User: What surface does this nanobody cover on its target, a CheY subfamily protein from Gammaproteobacteria?

Target sequence: MKMNNFSFTGFRNELPHLSFFSALVVDDYGPAKRLLEASLSNLPQIGEIDLADSGEEALIKAGRKQYDLIFLDVTMPGLDGFETCVRIREIKGYEITPIVMVSGNASPDSFSKWADSGCTSYVTKPIKQESFRRLNMKMFSWLEEFKAA

Starting nanobody: EVQLVESGGGLVQPGGSLRLSCAASGRISDNALLGWYRQAPGKGRELVAGIFTLTDETGYADSVKGRFTISRDNAKNTLYLQMNSLRPEDTAVYYCAFIPKPITRRGLVRKDYWGQGTLVTVSS

In silico complex, binder last:
């Protein structure tokens, strides 16, 4: 039984649940990063959100703290989102962590790279609230199942 | 195990339209890429359109954007590609692909499934 929402419209409300998830949001463009942060903040299952301005910074933060969810912008100077995902998967404890690629341009190159990568899923900017909620609810359900074991 | 069967290919004049179908036998996971790839004679296989099953996000190659539309019917377990304003450059064998990304305790395990292809020829 999920304990995070009393509403029966298929979801639990903000009542305290056993799990509050931590998220890392990675984007070199501040306005987009803060919009994604705001979208995540509206989800009661998210307990804290850290930000990174680059793939390199993301690797440092992921190495110092275990995040439950990671959102990576695709296009960044230096390490791009897909290369960053590869490097994060090499950090102990991130073998199965949901890593979502976030793109401002749904190009065929991005889709091919997603198919070849270790990332979990892909969303386009601007974030569509219903699909983003659906994605996160699925990832939360999986994380709750994993943590309960 | 998933098997994919494409249909709807054929010969069409420039400016014409075709609708490709890809029937899947077996369960399509809810975290995957469903895609249409094409391979022109003497060329490598390229992704032209894709849809992420979890979010229904779609993406298109620049060469087909505005002309092609990917969609799916979950009740029929079928993926579609509506191809409008066809050009000779669109001539290729078109393949349906299913690229699941299941989350498991052992990590992400990739196994790609491909159809046998359907030929589209655009010529005057």
């Amino acid at each position: 039984m999920k304990m995070n929402n009393f509403s029966f419209t298929g979801f639990r409300n903000e009542l305290p649940h056993l799990s509050f998830f931590s998220a890392l949001v990675v984007d070199d463009y501040g306005p987009a990063k803060r919009l994604l942060e705001a979208s995540l903040s509206n989800l009661p299952q998210i307990g804290e959100i850290d930000l990174a301005d680059s793939g390199e910074e993301a690797l440092i933060k992921a190495g110092r703290k275990q995040y439950d969810l990671i959102f990576l912008d695709v296009t960044m100077p230096g390490l791009d989102g897909f290369e960053t995902c590869v490097r994060i998967r090499e950090i102990k404890g991130y073998e199965i962590t949901p890593i979502v690629m976030v793109s401002g341009n749904a190009s065929p190159d991005s889709f091919s790279k997603w198919a070849d990568s270790g990332c979990t899923s892909y969303v386009t900017k601007p974030i569509k609230q219903e699909s983003f909620r659906r994605l996160n609810m699925k990832m939360f359900s999986w994380l709750e199942e994993f943590k309960a074991a | 195990e998933v098997q994919l069967v494409e249909s709807g290919g054929g010969l069409v004049q420039p400016g014409g339209s075709l609708r490709l179908s890809c029937a899947a036998s077996g369960r399509i996971s809810d975290n995957a890429l469903l895609g249409w790839y094409r391979q022109a004679p003497g060329k490598g296989r390229e992704l032209v359109a894709g849809i992420f099953t979890l979010t229904d996000e779609t993406g298109y190659a620049d060469s087909v954007k505005g002309r092609f539309t990917i969609s799916r019917d979950n009740a029929k377990n079928t993926l579609y590609l509506q191809m409008n304003s066809l050009r000779p450059e669109d001539t290729a064998v078109y393949y349906c692909a299913f690229i699941p990304k299941p989350i498991t305790r052992r990590g992400l395990v990739r196994k790609d499934y491909w159809g046998q292809g359907t030929l589209v020829t655009v010529s005057s």

Model: It covers the target's helix around Phe111 and Trp114, the following loop and strand through Thr124, and the helix from Arg134 to Phe146. Numbering runs sequentially along each chain, without an antibody scheme. All structures and outcomes here are computed predictions about the interface, not measurements.

User: The first step is Pro102→Asp in the binder's CDR3, where proline has no steady target contact. By your best estimate, does it strengthen, weaken or preserve binding?

Model: Strengthens, by this estimate, so it is carried forward. Asp102 only grazes target Trp142, but binder Asp30 now packs against target Lys138, and binder Ile103 against target Ile96. Removing the rigid proline may let the loop settle better.

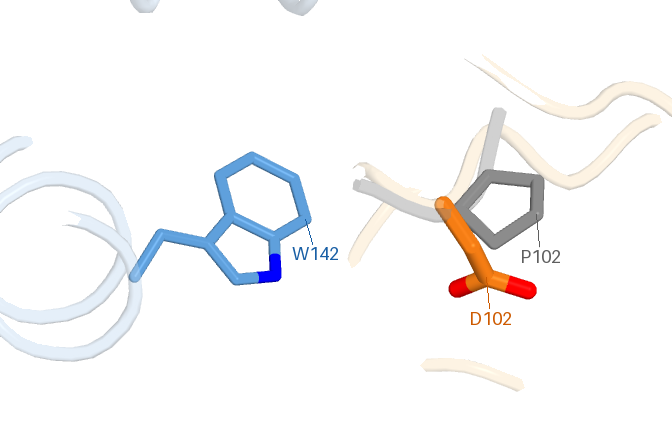
Pro102→Asp beside target Trp142, with the old side chain gray, the new one orange and target residues blue. The close-ups each come from a single predicted structure, whose polar contacts are dashed; some don't hold up in repeat predictions, and the text doesn't count them.

User: Gly59 in CDR2 just brushes target Ala106 and Phe111. Compared with the best design so far, does Gly59→Pro improve binding?

Model: No, predicted binding declines. Pro59 rests against target Phe111, but binder Arg110 stops packing on target Ala115. Proline's restricted backbone may fit poorly here.

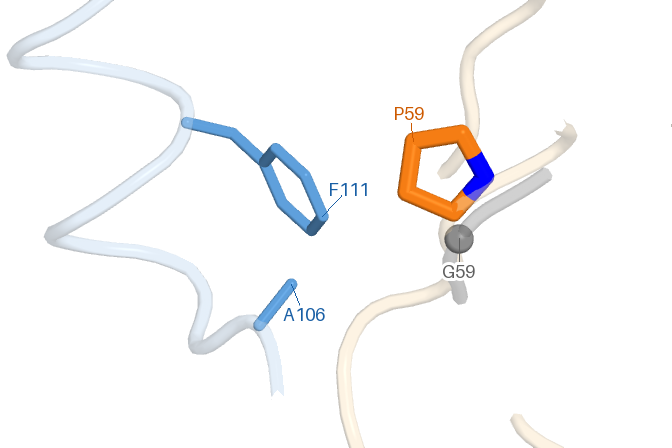
Gly59→Pro with target Ala106 and Phe111.

User: Arg110 in CDR3 forms a salt bridge with target Asp116, packs against target Ala115 and hydrogen-bonds to its backbone. What happens with Arg110→Glu?

Model: Predicted binding gets much weaker. Glu110 holds no steady contact, and binder Thr55 loses its backbone hydrogen bond with target Arg134. Glutamate cannot replace arginine's hydrogen-bond donors, and target Asp116 probably repels it.

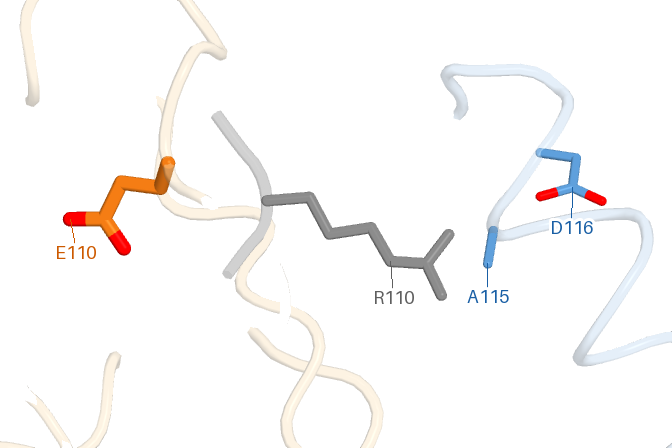
Arg110→Glu with target Ala115 and Asp116.

User: Back at binder Asp102, which grazes target Trp142, how do you expect Asp102→Asn to affect binding?

Model: I expect it to preserve binding, and Asp102 stays. Asparagine makes the same faint contact. This suggests the earlier gain owes more to losing proline than to adding a negative charge.

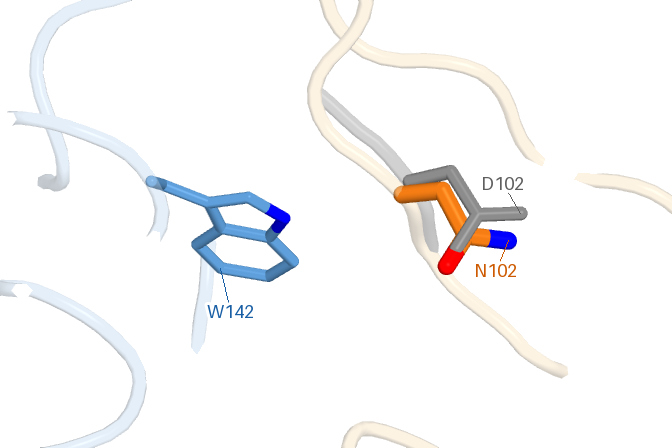
Asp102→Asn beside target Trp142.

User: Lys101 in CDR3 hydrogen-bonds to the backbone of target Trp114, Ser117 and Cys119 and to the Ser117 side chain, while packing against Trp114 and Ala115. Does Lys101→Phe improve on the best design so far?

Model: No, predicted binding falls sharply. Phe101 keeps only the packing on target Trp114. Lysine's charged tip suits the carbonyl oxygens exposed at the end of a helix, and a phenyl ring likely leaves them without a partner.

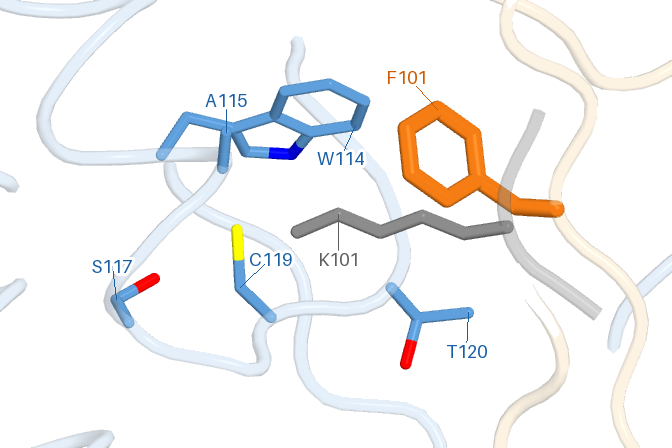
Lys101→Phe with target Trp114, Ala115, Ser117, Cys119 and Thr120.

User: Gly50 in CDR2 lightly touches target Phe111. What if we go with Gly50→Arg?

Model: Binding gets far weaker in the prediction. Arg50 merely skims target Ala106 and Tyr122. Binder Asp56 loses its salt bridge with target Arg134, and binder Asn31 its hydrogen bond with target Ser121. The long side chain probably crowds the interface.

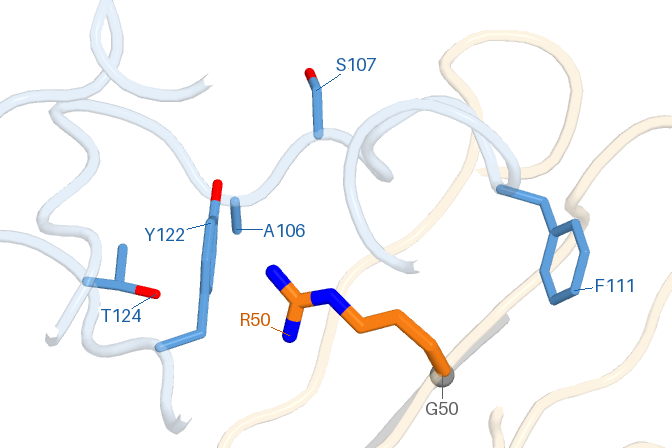
Gly50→Arg with target Ala106, Ser107, Phe111, Tyr122 and Thr124.

User: Leu33 in CDR1 packs against target Phe111 and Trp114. What is your estimate for Leu33→Tyr?

Model: Binding is preserved, by this estimate, and leucine stays. Tyr33 keeps target Phe111 but loses Trp114. Gains elsewhere may compensate, including a hydrogen bond from binder Lys101 to the backbone of target Ala115.

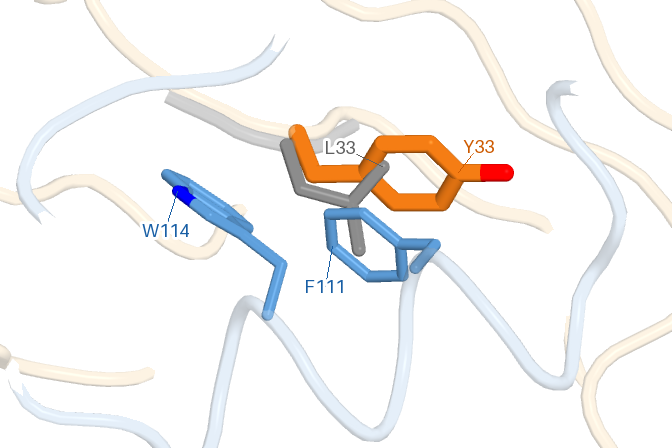
Leu33→Tyr with target Phe111 and Trp114.

User: Glu57 in CDR2 lies against target Val123 and Thr124, hydrogen-bonding to the threonine's side chain and backbone. Does Glu57→Ile bind better than the best design so far?

Model: Yes, predicted binding improves, and Ile57 is carried forward. It packs along target Tyr122, Val123 and Thr124. Glutamate's hydrogen bonds go, as does the one between binder Thr55 and target Arg134. This strand seems to favor a nonpolar partner, perhaps because covering a charged group costs more than those bonds return.

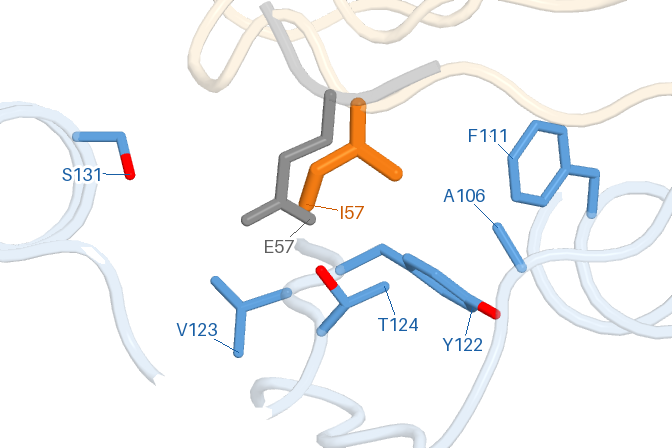
Glu57→Ile with target Ala106, Phe111, Tyr122, Val123, Thr124 and Ser131.

User: Ala32 in CDR1 makes no lasting contact with the target. What happens with Ala32→Ile?

Model: Modelled binding gets much weaker. Ile32 reaches target Thr120 and Trp142, but the binder shifts position. Its Asp30 loses the salt bridge with target Lys138, and its Asn31 the hydrogen bond to the backbone of target Thr120. The added bulk seems to displace these neighbors.

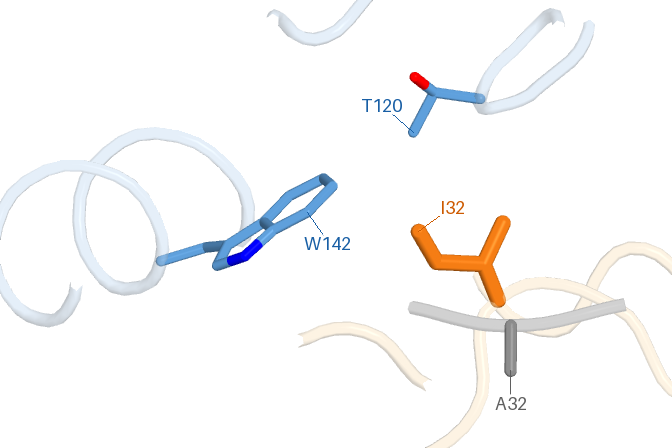
Ala32→Ile with target Thr120 and Trp142, the old binder laid onto the new pose.

User: Returning to binder Gly50 and its light touch on target Phe111, do you expect Gly50→Ser to strengthen, weaken or preserve binding?

Model: Weaken, by this estimate. Ser50 packs against target Phe111, and binder Lys101 gains a hydrogen bond to target Ala115, so the contacts don't explain the decline. With arginine also faring badly, this spot may have little room for any side chain.

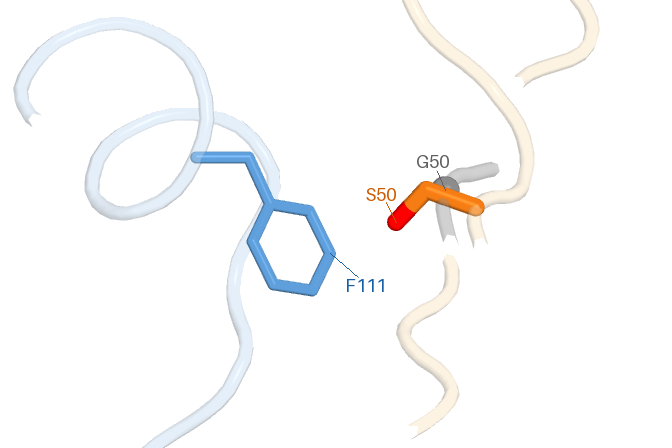
Gly50→Ser beside target Phe111.

User: Leu34 in CDR1 has no steady target contact. Does Leu34→Met improve on the best design so far?

Model: No, predicted binding is on a par, so leucine remains. Methionine doesn't engage the target either, and swapping similar nonpolar side chains away from the interface probably matters little.

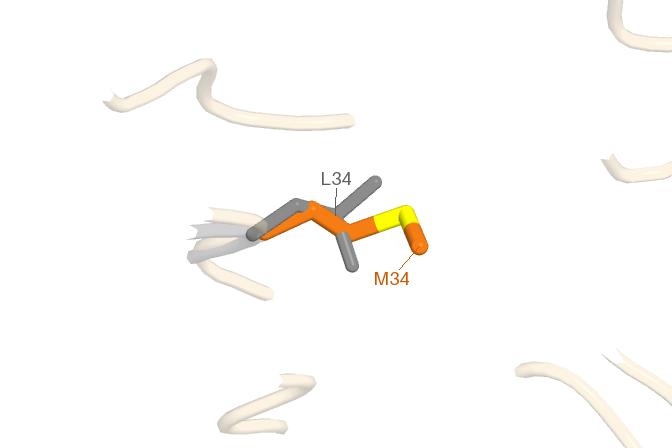
Leu34→Met, with no target residue close enough to be drawn.

User: Binder Leu33 still sits against target Phe111 and Trp114. What happens with Leu33→Tyr now that the binder carries Ile57?

Model: Predicted binding gets far weaker. Tyr33 touches both aromatic residues, so the contacts offer no explanation. The same mutation is neutral alongside Glu57, which suggests that tolerance for the larger ring depends on the rest of the binder.

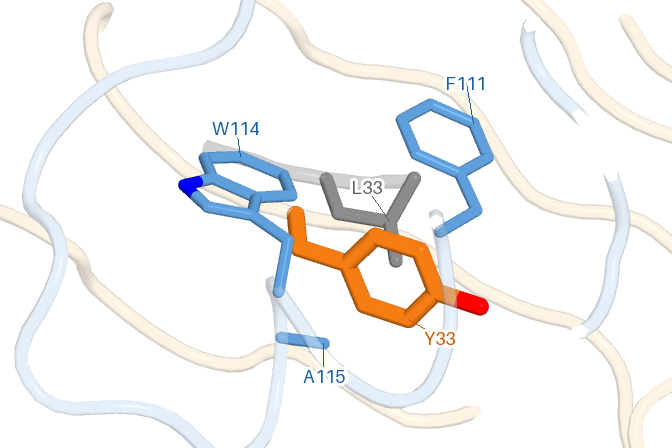
Leu33→Tyr with target Phe111, Trp114 and Ala115.

User: Phe52 in CDR2 packs against target Phe111, Trp114 and Tyr122. What is your best estimate for Phe52→Tyr?

Model: It preserves binding, by this estimate, and phenylalanine stays. Tyr52 keeps target Trp114 and Tyr122 and trades Phe111 for Ser121, which loses its hydrogen bond with binder Asn31. The ring seems to do the work, with no net benefit from the hydroxyl.

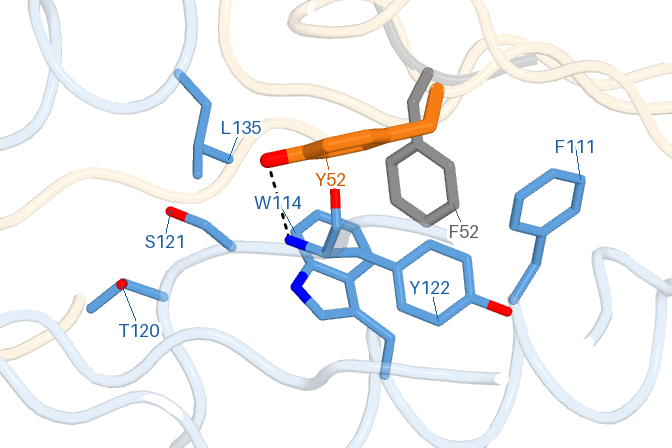
Phe52→Tyr with target Phe111, Trp114, Thr120, Ser121, Tyr122 and Leu135.

User: Pro100 in CDR3 makes no steady contact with the target. Is Pro100→Ala an improvement over the best design so far?

Model: Yes, predicted binding improves, and the mutation is kept. Ala100 has no steady contact either, but neighboring Lys101 gains a hydrogen bond to the backbone of target Ala115. A freer loop may seat the lysine better, although that bond also appears in variants that don't improve.

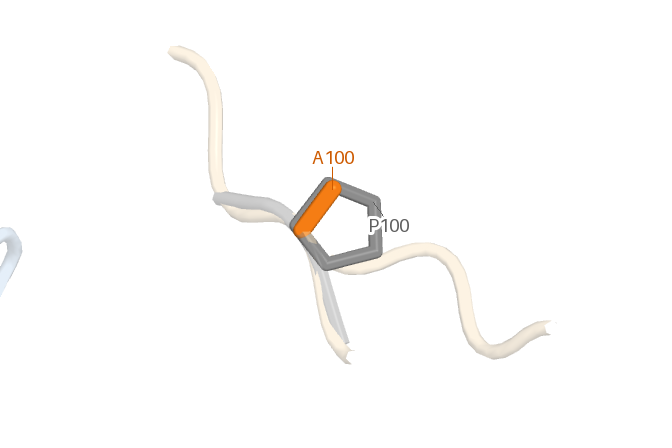
Pro100→Ala, with no target residue close enough to be drawn.

User: What happens with Phe52→Gly, at the binder ring that lies against target Phe111, Trp114 and Tyr122?

Model: Binding gets weaker in the model. Gly52 makes no steady contact, probably leaving that aromatic patch partly uncovered. Since tyrosine is tolerated, the position appears to need a ring or similar bulk.

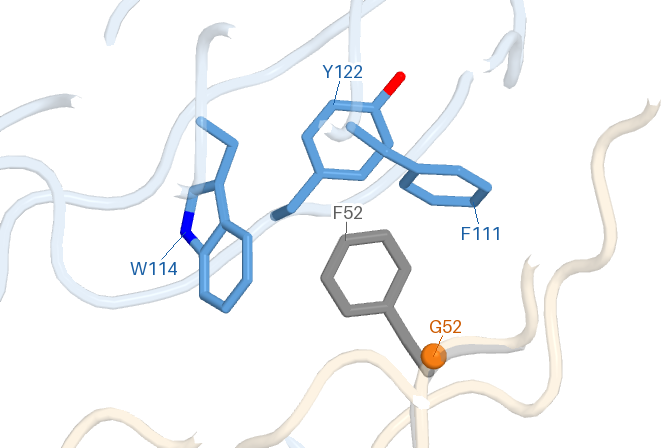
Phe52→Gly with target Phe111, Trp114 and Tyr122.

User: Which design is best overall?

Model: The one combining Glu57→Ile, Pro100→Ala and Pro102→Asp. It is predicted to bind far better than the starting nanobody, with a confidently modelled interface.

Final sequence: EVQLVESGGGLVQPGGSLRLSCAASGRISDNALLGWYRQAPGKGRELVAGIFTLTDITGYADSVKGRFTISRDNAKNTLYLQMNSLRPEDTAVYYCAFIAKDITRRGLVRKDYWGQGTLVTVSS

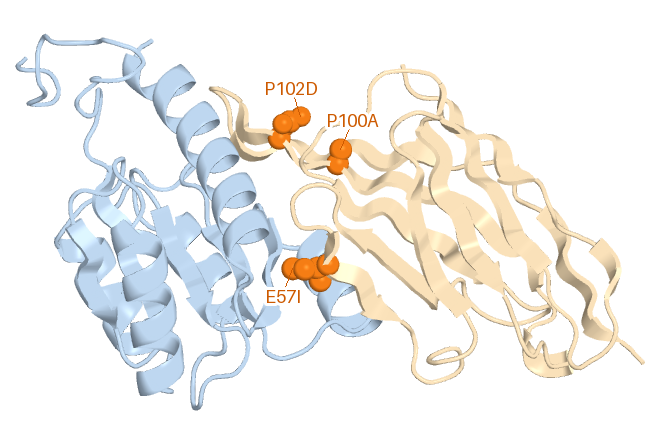
The whole final complex, with the target pale blue, the binder pale orange and side chains that differ from the start as orange spheres.

User: So what does this target want from a binder?

Model: The predictions favor positive side chains at the end of the target's Trp114 helix: binder Lys101 for the backbone carbonyls and Arg110 for target Asp116. They favor nonpolar cover nearby, with binder Leu33 and an aromatic residue at 52 on the patch around target Phe111 and Trp114, and Ile57 along the strand at target Val123.

Binder Asp30 and Asp56 pair with target Lys138 and Arg134, and binder Ile103 packs against target Trp142 and Phe146, though no step mutates these directly.

In the binder, the predictions favor replacing the prolines at 100 and 102 while keeping Ala32, Gly50 and Gly59. They argue against phenylalanine at 101, a negative charge at 110, stripping the ring from 52, pairing Tyr33 with Ile57, and adding bulk at 32 or 50 just to gain a contact.